# Nanobody substitutions at a helical face of lysozyme

The surface covered by this nanobody lay across several helices of a lysozyme from Gammaproteobacteria, where hydrophobic and charged side chains sat close together. Every structure and binding verdict here came from computation rather than measurement.

Target: IERKKYSDEEIAQRWVNDIKVAEKCVNDWANGKNLPQGAFEAAVSITFNVGCSKLKYSTLFKHAKNGDIQAMCDQFPRWKYANGKVLRGLEIRRQKERELCLADLHKS

Starting nanobody: QVQLQESGGGLVQPGGSLRLSCAASGTGIRRVFMGWYRQAPGKERELVASIRFGGEINYAESVEGRFTISRDNVKNTLYLQMNSLKPEDTAMYYCRDFVRDSWGQGTQVTVSS

Backbone model:
Amino acid sequence: IERKKYSDEEIAQRWVNDIKVAEKCVNDWANGKNLPQGAFEAAVSITFNVGCSKLKYSTLFKHAKNGDIQAMCDQFPRWKYANGKVLRGLEIRRQKERELCLADLHKS
Amino acid sequence: QVQLQESGGGLVQPGGSLRLSCAASGTGIRRVFMGWYRQAPGKERELVASIRFGGEINYAESVEGRFTISRDNVKNTLYLQMNSLKPEDTAMYYCRDFVRDSWGQGTQVTVSS
Repeated sequence: IERKKYSDEEIAQRWVNDIKVAEKCVNDWANGKNLPQGAFEAAVSITFNVGCSKLKYSTLFKHAKNGDIQAMCDQFPRWKYANGKVLRGLEIRRQKERELCLADLHKS
Repeated sequence: QVQLQESGGGLVQPGGSLRLSCAASGTGIRRVFMGWYRQAPGKERELVASIRFGGEINYAESVEGRFTISRDNVKNTLYLQMNSLKPEDTAMYYCRDFVRDSWGQGTQVTVSS
């Protein structure tokens, strides 16, 4: 019973490991090291959520590779489906990810 | 290379409130998985609250209902609102970014009459 705290830390570590896998995917397939900070974080977040294999050849990653950051960020809302249905939780998450993606662009 | 700086600690009477802030800067993933820990003298450091991207929040049982974790992604700041403070909440409070395993230097919270 006292071991719930240690189990929470183990769960946290597994989440961290999975995030690092997603980070490698973004670096390898989306030119992640050259992305603005928010775009990089958003790309890692969606990759963790959706999976590298689905995003690897996506239009989202193509825009990232080409440095088209606005176009990249505008792709996030398209990833809101599970089992052919729009899920409100995914829709909300994608909107927040798009906001993060744009956060560090210089826009006047 | 995430750098974290806590603020907002202080001395407060039982029943009082404080709001802790953690400003995050640097490169890497710093807005995805963060949390607050605390350590009282002579005790193990314990997770108080955590927040993951997507809004999943966890609280330690001892603070649930009294503390609220939140994040402002535009300001790149993590918050801990602490209400109904008790003497046993006295501790050094640390902000952590789990992905980079980065820690702030801590901010002292002291609850005493």

Numbering ran sequentially along each chain, without an antibody scheme. Substituted residues always belonged to the nanobody, and their partners to the target. Each step modified the reference, the best design so far, and was compared with it.

## 1. Positions 31, 52, 53 and 98

The first step combined Arg31→Leu, Arg52→Trp, Phe53→Leu and Phe98→Thr. Arg31 had formed salt bridges with target Glu41 and Asp104, while Arg52 touched Trp15, Phe53 touched Ser45, Lys96, Glu97 and Leu100, and Phe98 touched Ala12.

The prediction was that binding weakened greatly. No reliable pose emerged; lost charge pairing and aromatic surface were both possible causes.

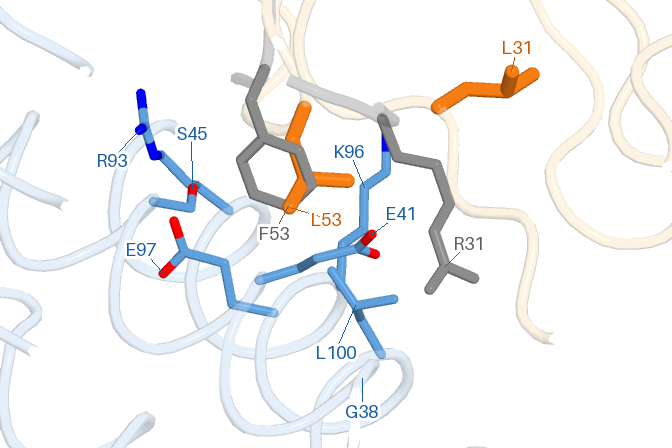
Phe53→Leu and Arg31→Leu near target Glu41, Lys96 and Leu100, with old side chains gray, new ones orange and target residues blue. Here and below, any dashes link polar atoms that lie close in one sampled model; the text goes by what most predictions agree on, which may be fewer bonds.

## 2. Positions 30 and 98

Arg30→Gln accompanied Phe98→Leu. Arg30 had rested against target Gln37 and hydrogen-bonded through backbone to Glu41; Phe98 had met Ala12.

Against the reference, predicted binding was judged worse. The placement was uncertain, and neither substitution could be blamed individually.

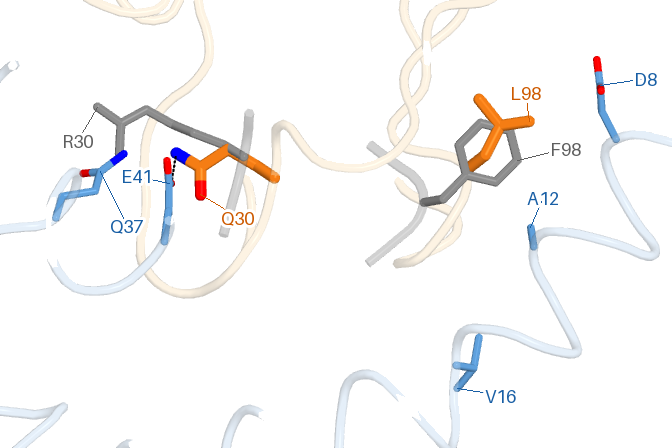
Arg30→Gln and Phe98→Leu with target Ala12, Gln37 and Glu41.

## 3. Position 96

Arg96→Leu changed a CDR3 residue that had formed a salt bridge with target Glu9.

This sequence was expected to bind more loosely. It had no dependable pose, but leucine could not pair with a carboxylate, which suggested that the bridge mattered.

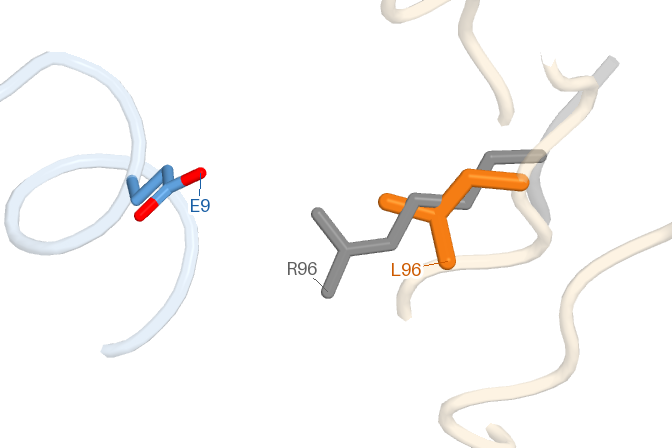
Arg96→Leu beside target Glu9.

## 4. Position 33

Phe33→Trp enlarged a CDR1 ring that had nestled against target Ala12, Trp15 and Val16.

The calculation suggested weaker binding. No trustworthy arrangement was found; the larger indole may have fitted this patch poorly.

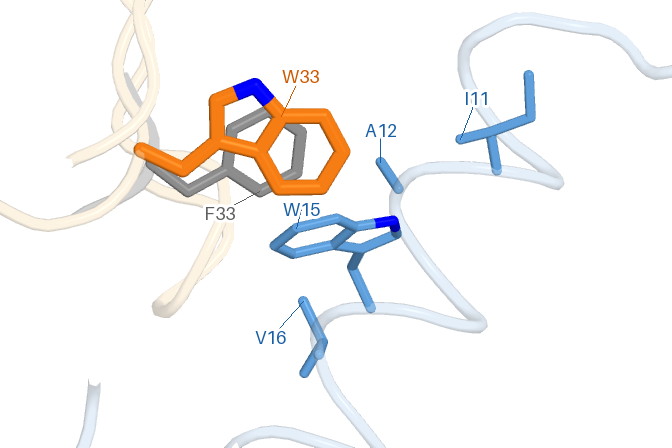
Phe33→Trp with target Ala12, Trp15 and Val16.

## 5. Position 31

Arg31→Ile was tried alone. The arginine had bridged to target Glu41 and Asp104 and touched Leu100.

Its computed binding was judged worse than the reference's, and its pose was unresolved. Arginine's charge and reach probably suited these acidic partners better than a short hydrocarbon.

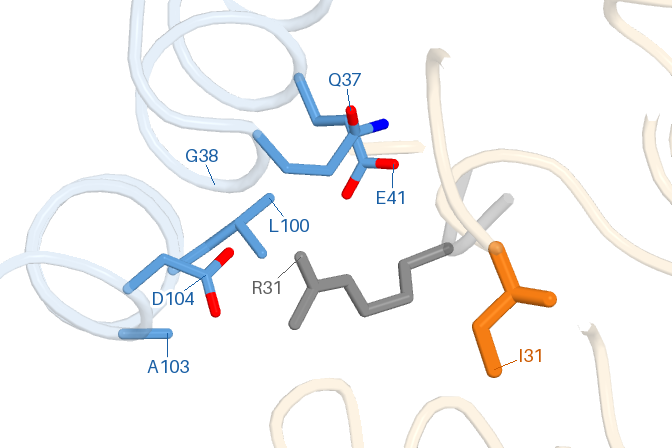
Arg31→Ile near target Glu41, Leu100 and Asp104.

## 6. Position 33

Phe33→Ile replaced the ring on target Ala12, Trp15 and Val16 with a branched side chain.

The sequence was predicted to bind less tightly and could not be placed reliably. With larger and smaller replacements both losing, phenylalanine's shape seemed to matter beyond its hydrophobicity.

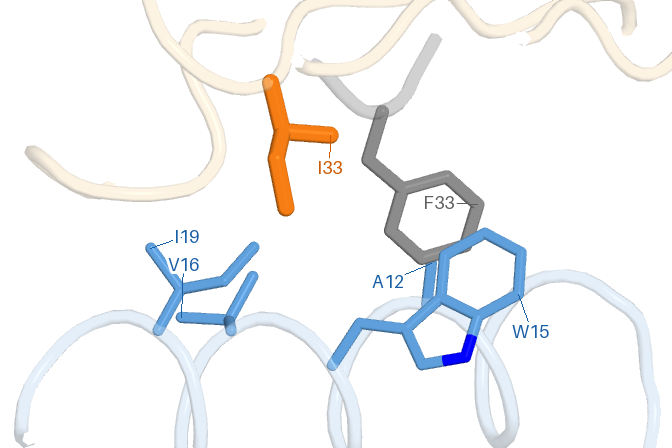
Phe33→Ile with target Ala12, Trp15 and Val16.

## 7. Position 28

Gly28→Lys added a side chain in CDR1, where glycine's backbone had hydrogen-bonded to target Gln37.

The prediction was that binding weakened sharply. No credible pose was available to explain this, though the loop may have needed glycine's compactness or flexibility.

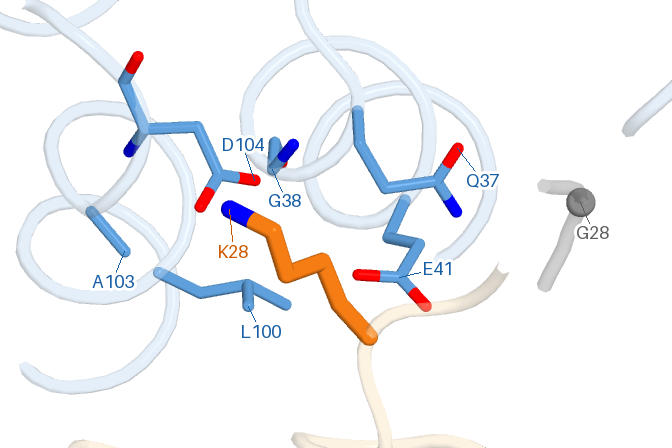
Gly28→Lys overlaid on the earlier design's pose, near target Gln37 and Glu41.

## 8. Position 32

Val32→Leu lengthened a CDR1 residue that had only grazed target Ile19 and Glu41.

Compared with the reference, modelled binding was judged far better. Leu32 reached target Val44, so its extra carbon and different branching probably filled space against the hydrophobic surface. This variant became the reference.

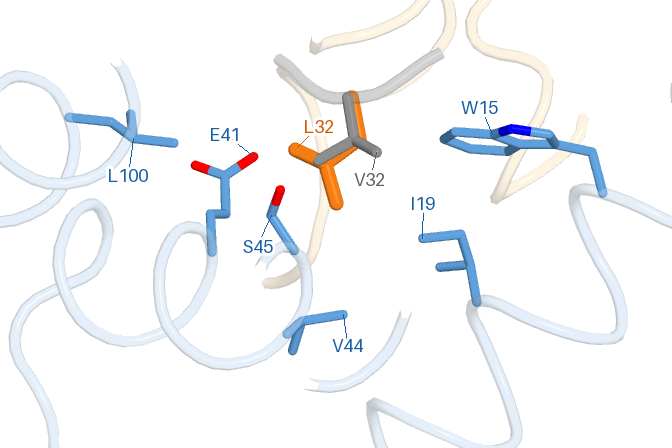
Val32→Leu with target Ile19, Glu41 and Val44.

## 9. Positions 29, 30, 31 and 52

Ile29→Tyr, Arg30→Asn, Arg31→Lys and Arg52→Trp came together. Ile29 had touched target Glu23 and Val44, Arg30 had met Gln37 and Glu41, Arg31 had bridged to Glu41 and Asp104, and Arg52 had touched Trp15.

The sequence was expected to bind far more loosely. Tyr29 lay against Gln37, Asn30 hydrogen-bonded to Glu23, and Trp52 covered Trp15, Ile19 and Phe48. Lys31 kept Glu41 but lost Asp104 and Leu100, a possible cost that the added contacts did not offset.

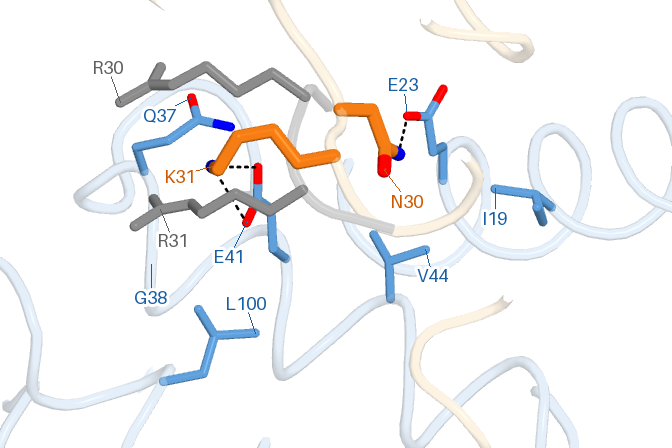
Arg31→Lys and Arg30→Asn near target Glu23, Gln37 and Glu41.

## 10. Positions 28, 29, 33 and 52

This step joined Gly28→Leu, Ile29→Asp, Phe33→Ile and Arg52→Asn. Gly28 had bonded to target Gln37, Ile29 had touched Glu23 and Val44, Phe33 had covered Ala12, Trp15 and Val16, and Arg52 had met Trp15.

The calculation pointed to weaker binding. The pose shifted, with Ile33 reaching Ile19 and Asn52 reaching Phe48, and nanobody Arg30 took over the Glu41 bridge from Arg31. Leu28 lacked glycine's hydrogen bond, while Asp29 sat near Glu23 and Glu41, where repulsion probably contributed.

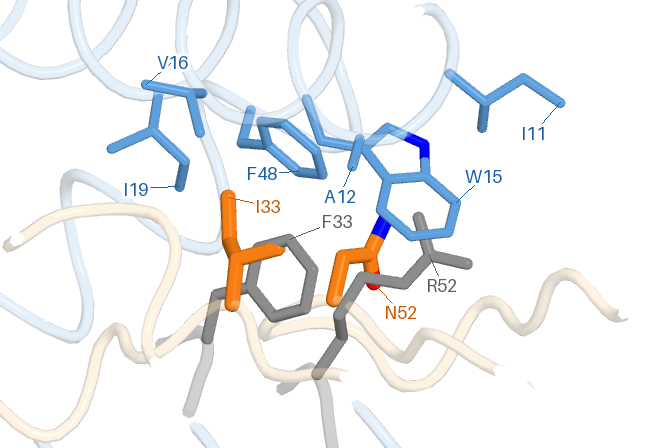
Phe33→Ile and Arg52→Asn with target Trp15, Ile19 and Phe48.

## 11. Positions 28, 29, 31 and 52

Gly28→Glu, Ile29→Leu, Arg31→Tyr and Arg52→Lys were combined. The old residues had met target Gln37 (Gly28), Glu23 and Val44 (Ile29), Glu41 and Asp104 (Arg31), and Trp15 (Arg52).

Predicted binding was judged far worse than the reference's, with no convincing pose. The causes were inseparable, although replacing Gly28 or Arg31 alone had already been unfavorable.

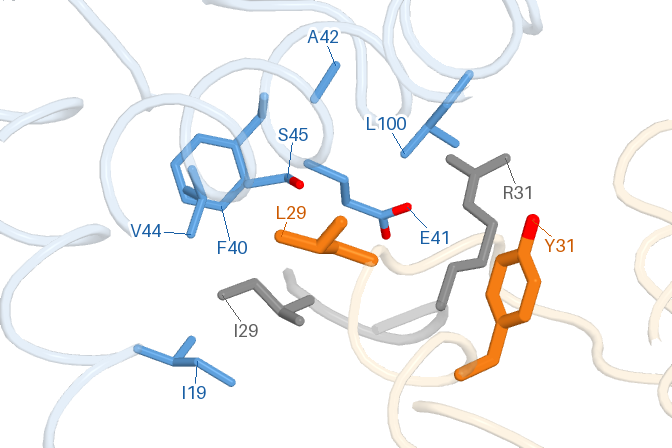
Arg31→Tyr and Ile29→Leu near target Glu41, Val44 and Leu100.

## 12. Positions 29 and 54

Ile29→Phe accompanied Gly54→Leu. Ile29 had lain against target Glu23 and Val44, whereas Gly54, in CDR2, had scarcely reached Arg93.

The sequence was modelled as binding more tightly. In a shifted pose, Phe29 made a backbone hydrogen bond to Gln37, and Leu54 leaned on Ser45, Arg93 and Glu97, while nanobody Phe53 left Lys96 and Glu97. Covering the carbon stems of charged residues may have helped, but neither substitution was isolated. Both entered the reference.

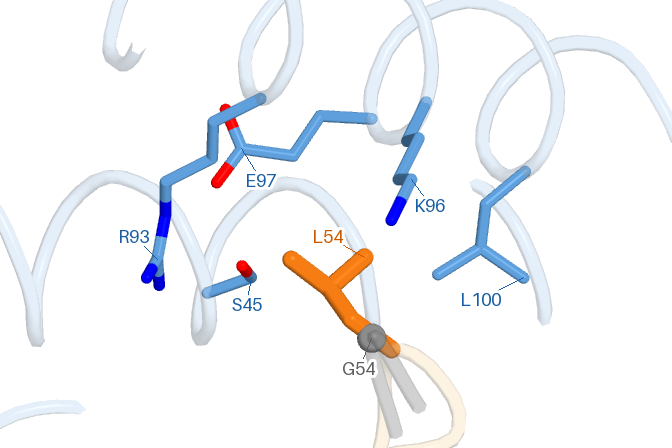
Gly54→Leu near target Ser45, Arg93 and Glu97, with the old binder overlaid on the new pose.

## 13. Positions 52, 54, 55 and 98

Arg52→Met, Leu54→Ile, Gly55→Asp and Phe98→Leu came together. Arg52 had touched target Trp15, Leu54 had met Ser45, Arg93 and Glu97, and Phe98 had covered Ala12 and Val16. Gly55 had no consistent partner.

The prediction was that binding strengthened. Met52 spread across Trp15, Ile19 and Phe48, Ile54 met Lys96, Glu97 and Leu100, and Leu98 retained Val16. Asp55 formed a salt bridge with Lys96, as did nanobody Glu56 with target Arg93. Hydrophobic coverage and complementary charge plausibly shared the credit, and the whole set entered the reference.

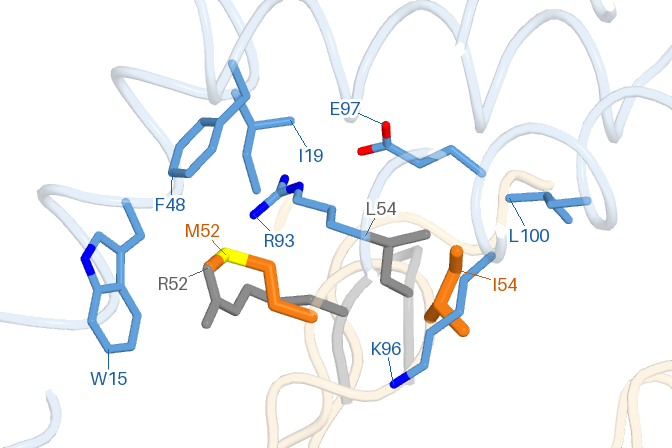
Leu54→Ile and Arg52→Met with target Trp15, Phe48, Lys96 and Leu100.

## 14. Positions 30, 31, 32 and 98

This step combined Arg30→Met, Arg31→His, Leu32→Tyr and Leu98→Asp. Arg30 had touched target Phe40 and Glu41, and Arg31 had bridged to Glu41 and Asp104. Leu32 had contacted Ile19, Glu23, Glu41 and Val44, and Leu98 had met Val16.

Against the reference, computed binding was judged far worse. Met30 and Tyr32 kept their predecessors' partners, but His31 hydrogen-bonded to Glu41 without the salt bridges, and Asp98 hardly reached Val16. Nanobody Tyr37 and Leu47 also left target Glu9 and Asp8. Lost charge pairing and packing probably both contributed.

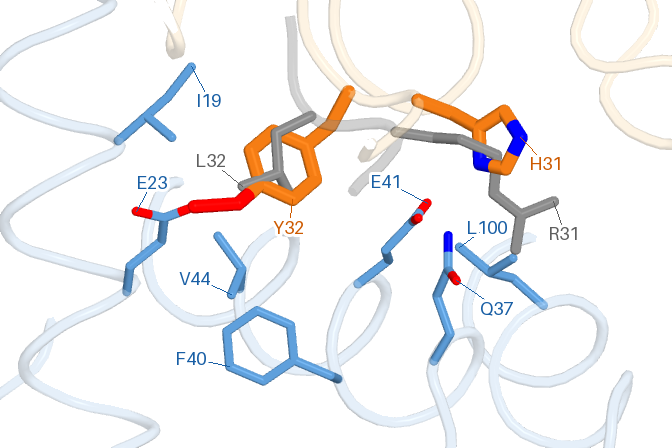
Leu32→Tyr and Arg31→His near target Glu23, Glu41 and Val44.

## 15. Positions 29, 32, 33 and 52

Phe29→Gly, Leu32→Tyr, Phe33→Gly and Met52→Ile were combined. Phe29 had only brushed target Gln37, and Leu32 had lain between Ile19, Glu23, Glu41 and Val44. Phe33 had covered Ala12, Trp15, Val16 and Ile19, and Met52 had spanned Trp15, Ile19 and Phe48.

The sequence was predicted to bind much more loosely. Gly29 bonded to Gln37, and Tyr32 and Ile52 retained the old partners, but Gly33 made no lasting contact. The missing ring was a likely contributor, as was the loss of nanobody Asp55's bridge to target Lys96.

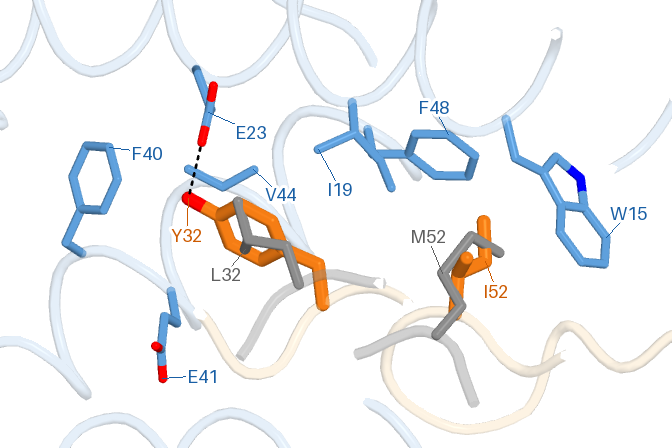
Leu32→Tyr and Met52→Ile with target Trp15, Ile19, Glu23 and Phe48.

## 16. Positions 30, 31, 96 and 100

Arg30→Trp, Arg31→Lys, Arg96→Tyr and Arg100→Ala came together. Arg30 had touched target Phe40 and Glu41, while Arg31 had bridged to Glu41 and Asp104, Arg96 to Glu9, and Arg100 to Glu23.

The calculation indicated greatly weakened binding. The pose shifted, and Trp30 reached Ile19 and Val44, which nanobody Leu32 vacated. Lys31 bridged only to Asp104 and approached the like-charged Lys107, while Tyr96 and Ala100 found no stable partners. The lost salt bridges offered a likely explanation.

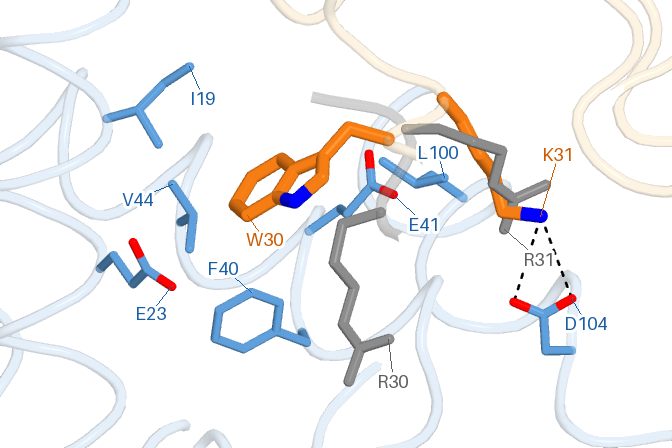
Arg31→Lys and Arg30→Trp near target Ile19, Glu41, Val44 and Asp104.

## What the predictions favored

The best design came from step 13 and carried Phe29, Leu32, Met52, Ile54, Asp55 and Leu98. Its interface was modelled with confidence, and its predicted binding was far better than the starting nanobody's.

Final nanobody: QVQLQESGGGLVQPGGSLRLSCAASGTGFRRLFMGWYRQAPGKERELVASIMFIDEINYAESVEGRFTISRDNVKNTLYLQMNSLKPEDTAMYYCRDLVRDSWGQGTQVTVSS

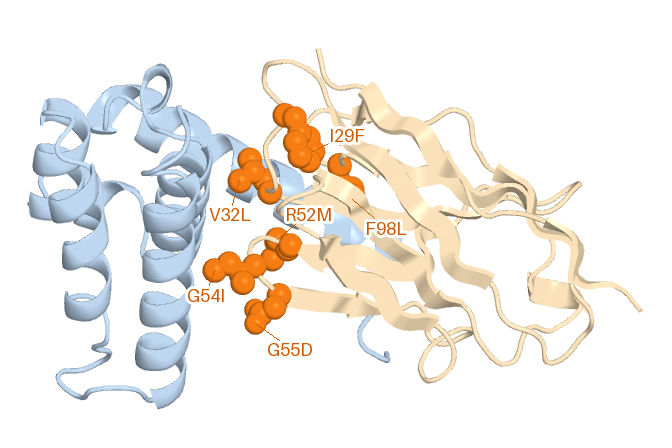
The final complex, with the target pale blue, the binder pale orange and side chains differing from the start as orange spheres.

The predictions favored well-fitted hydrophobic side chains over target Trp15, Val16, Ile19, Val44 and Phe48. Nanobody Leu32 and Phe33 had the clearest support, with Met52, Phe53 and Leu98 completing that coverage and Ile54 extending it to target Leu100.

Around this core they favored complementary charges: nanobody Arg31 for target Glu41 and Asp104, Arg96 for Glu9, Arg100 for Glu23, Asp55 for Lys96, and Glu56 for Arg93. Of these, only Arg31 and Arg96 were tested individually.

The changes to avoid, by these predictions, were replacing nanobody Gly28, resizing Phe33, and giving up Arg31 or Arg96. Aspartate at 29 or 98 and tyrosine at 32 were also suspect, although each appeared only alongside other substitutions.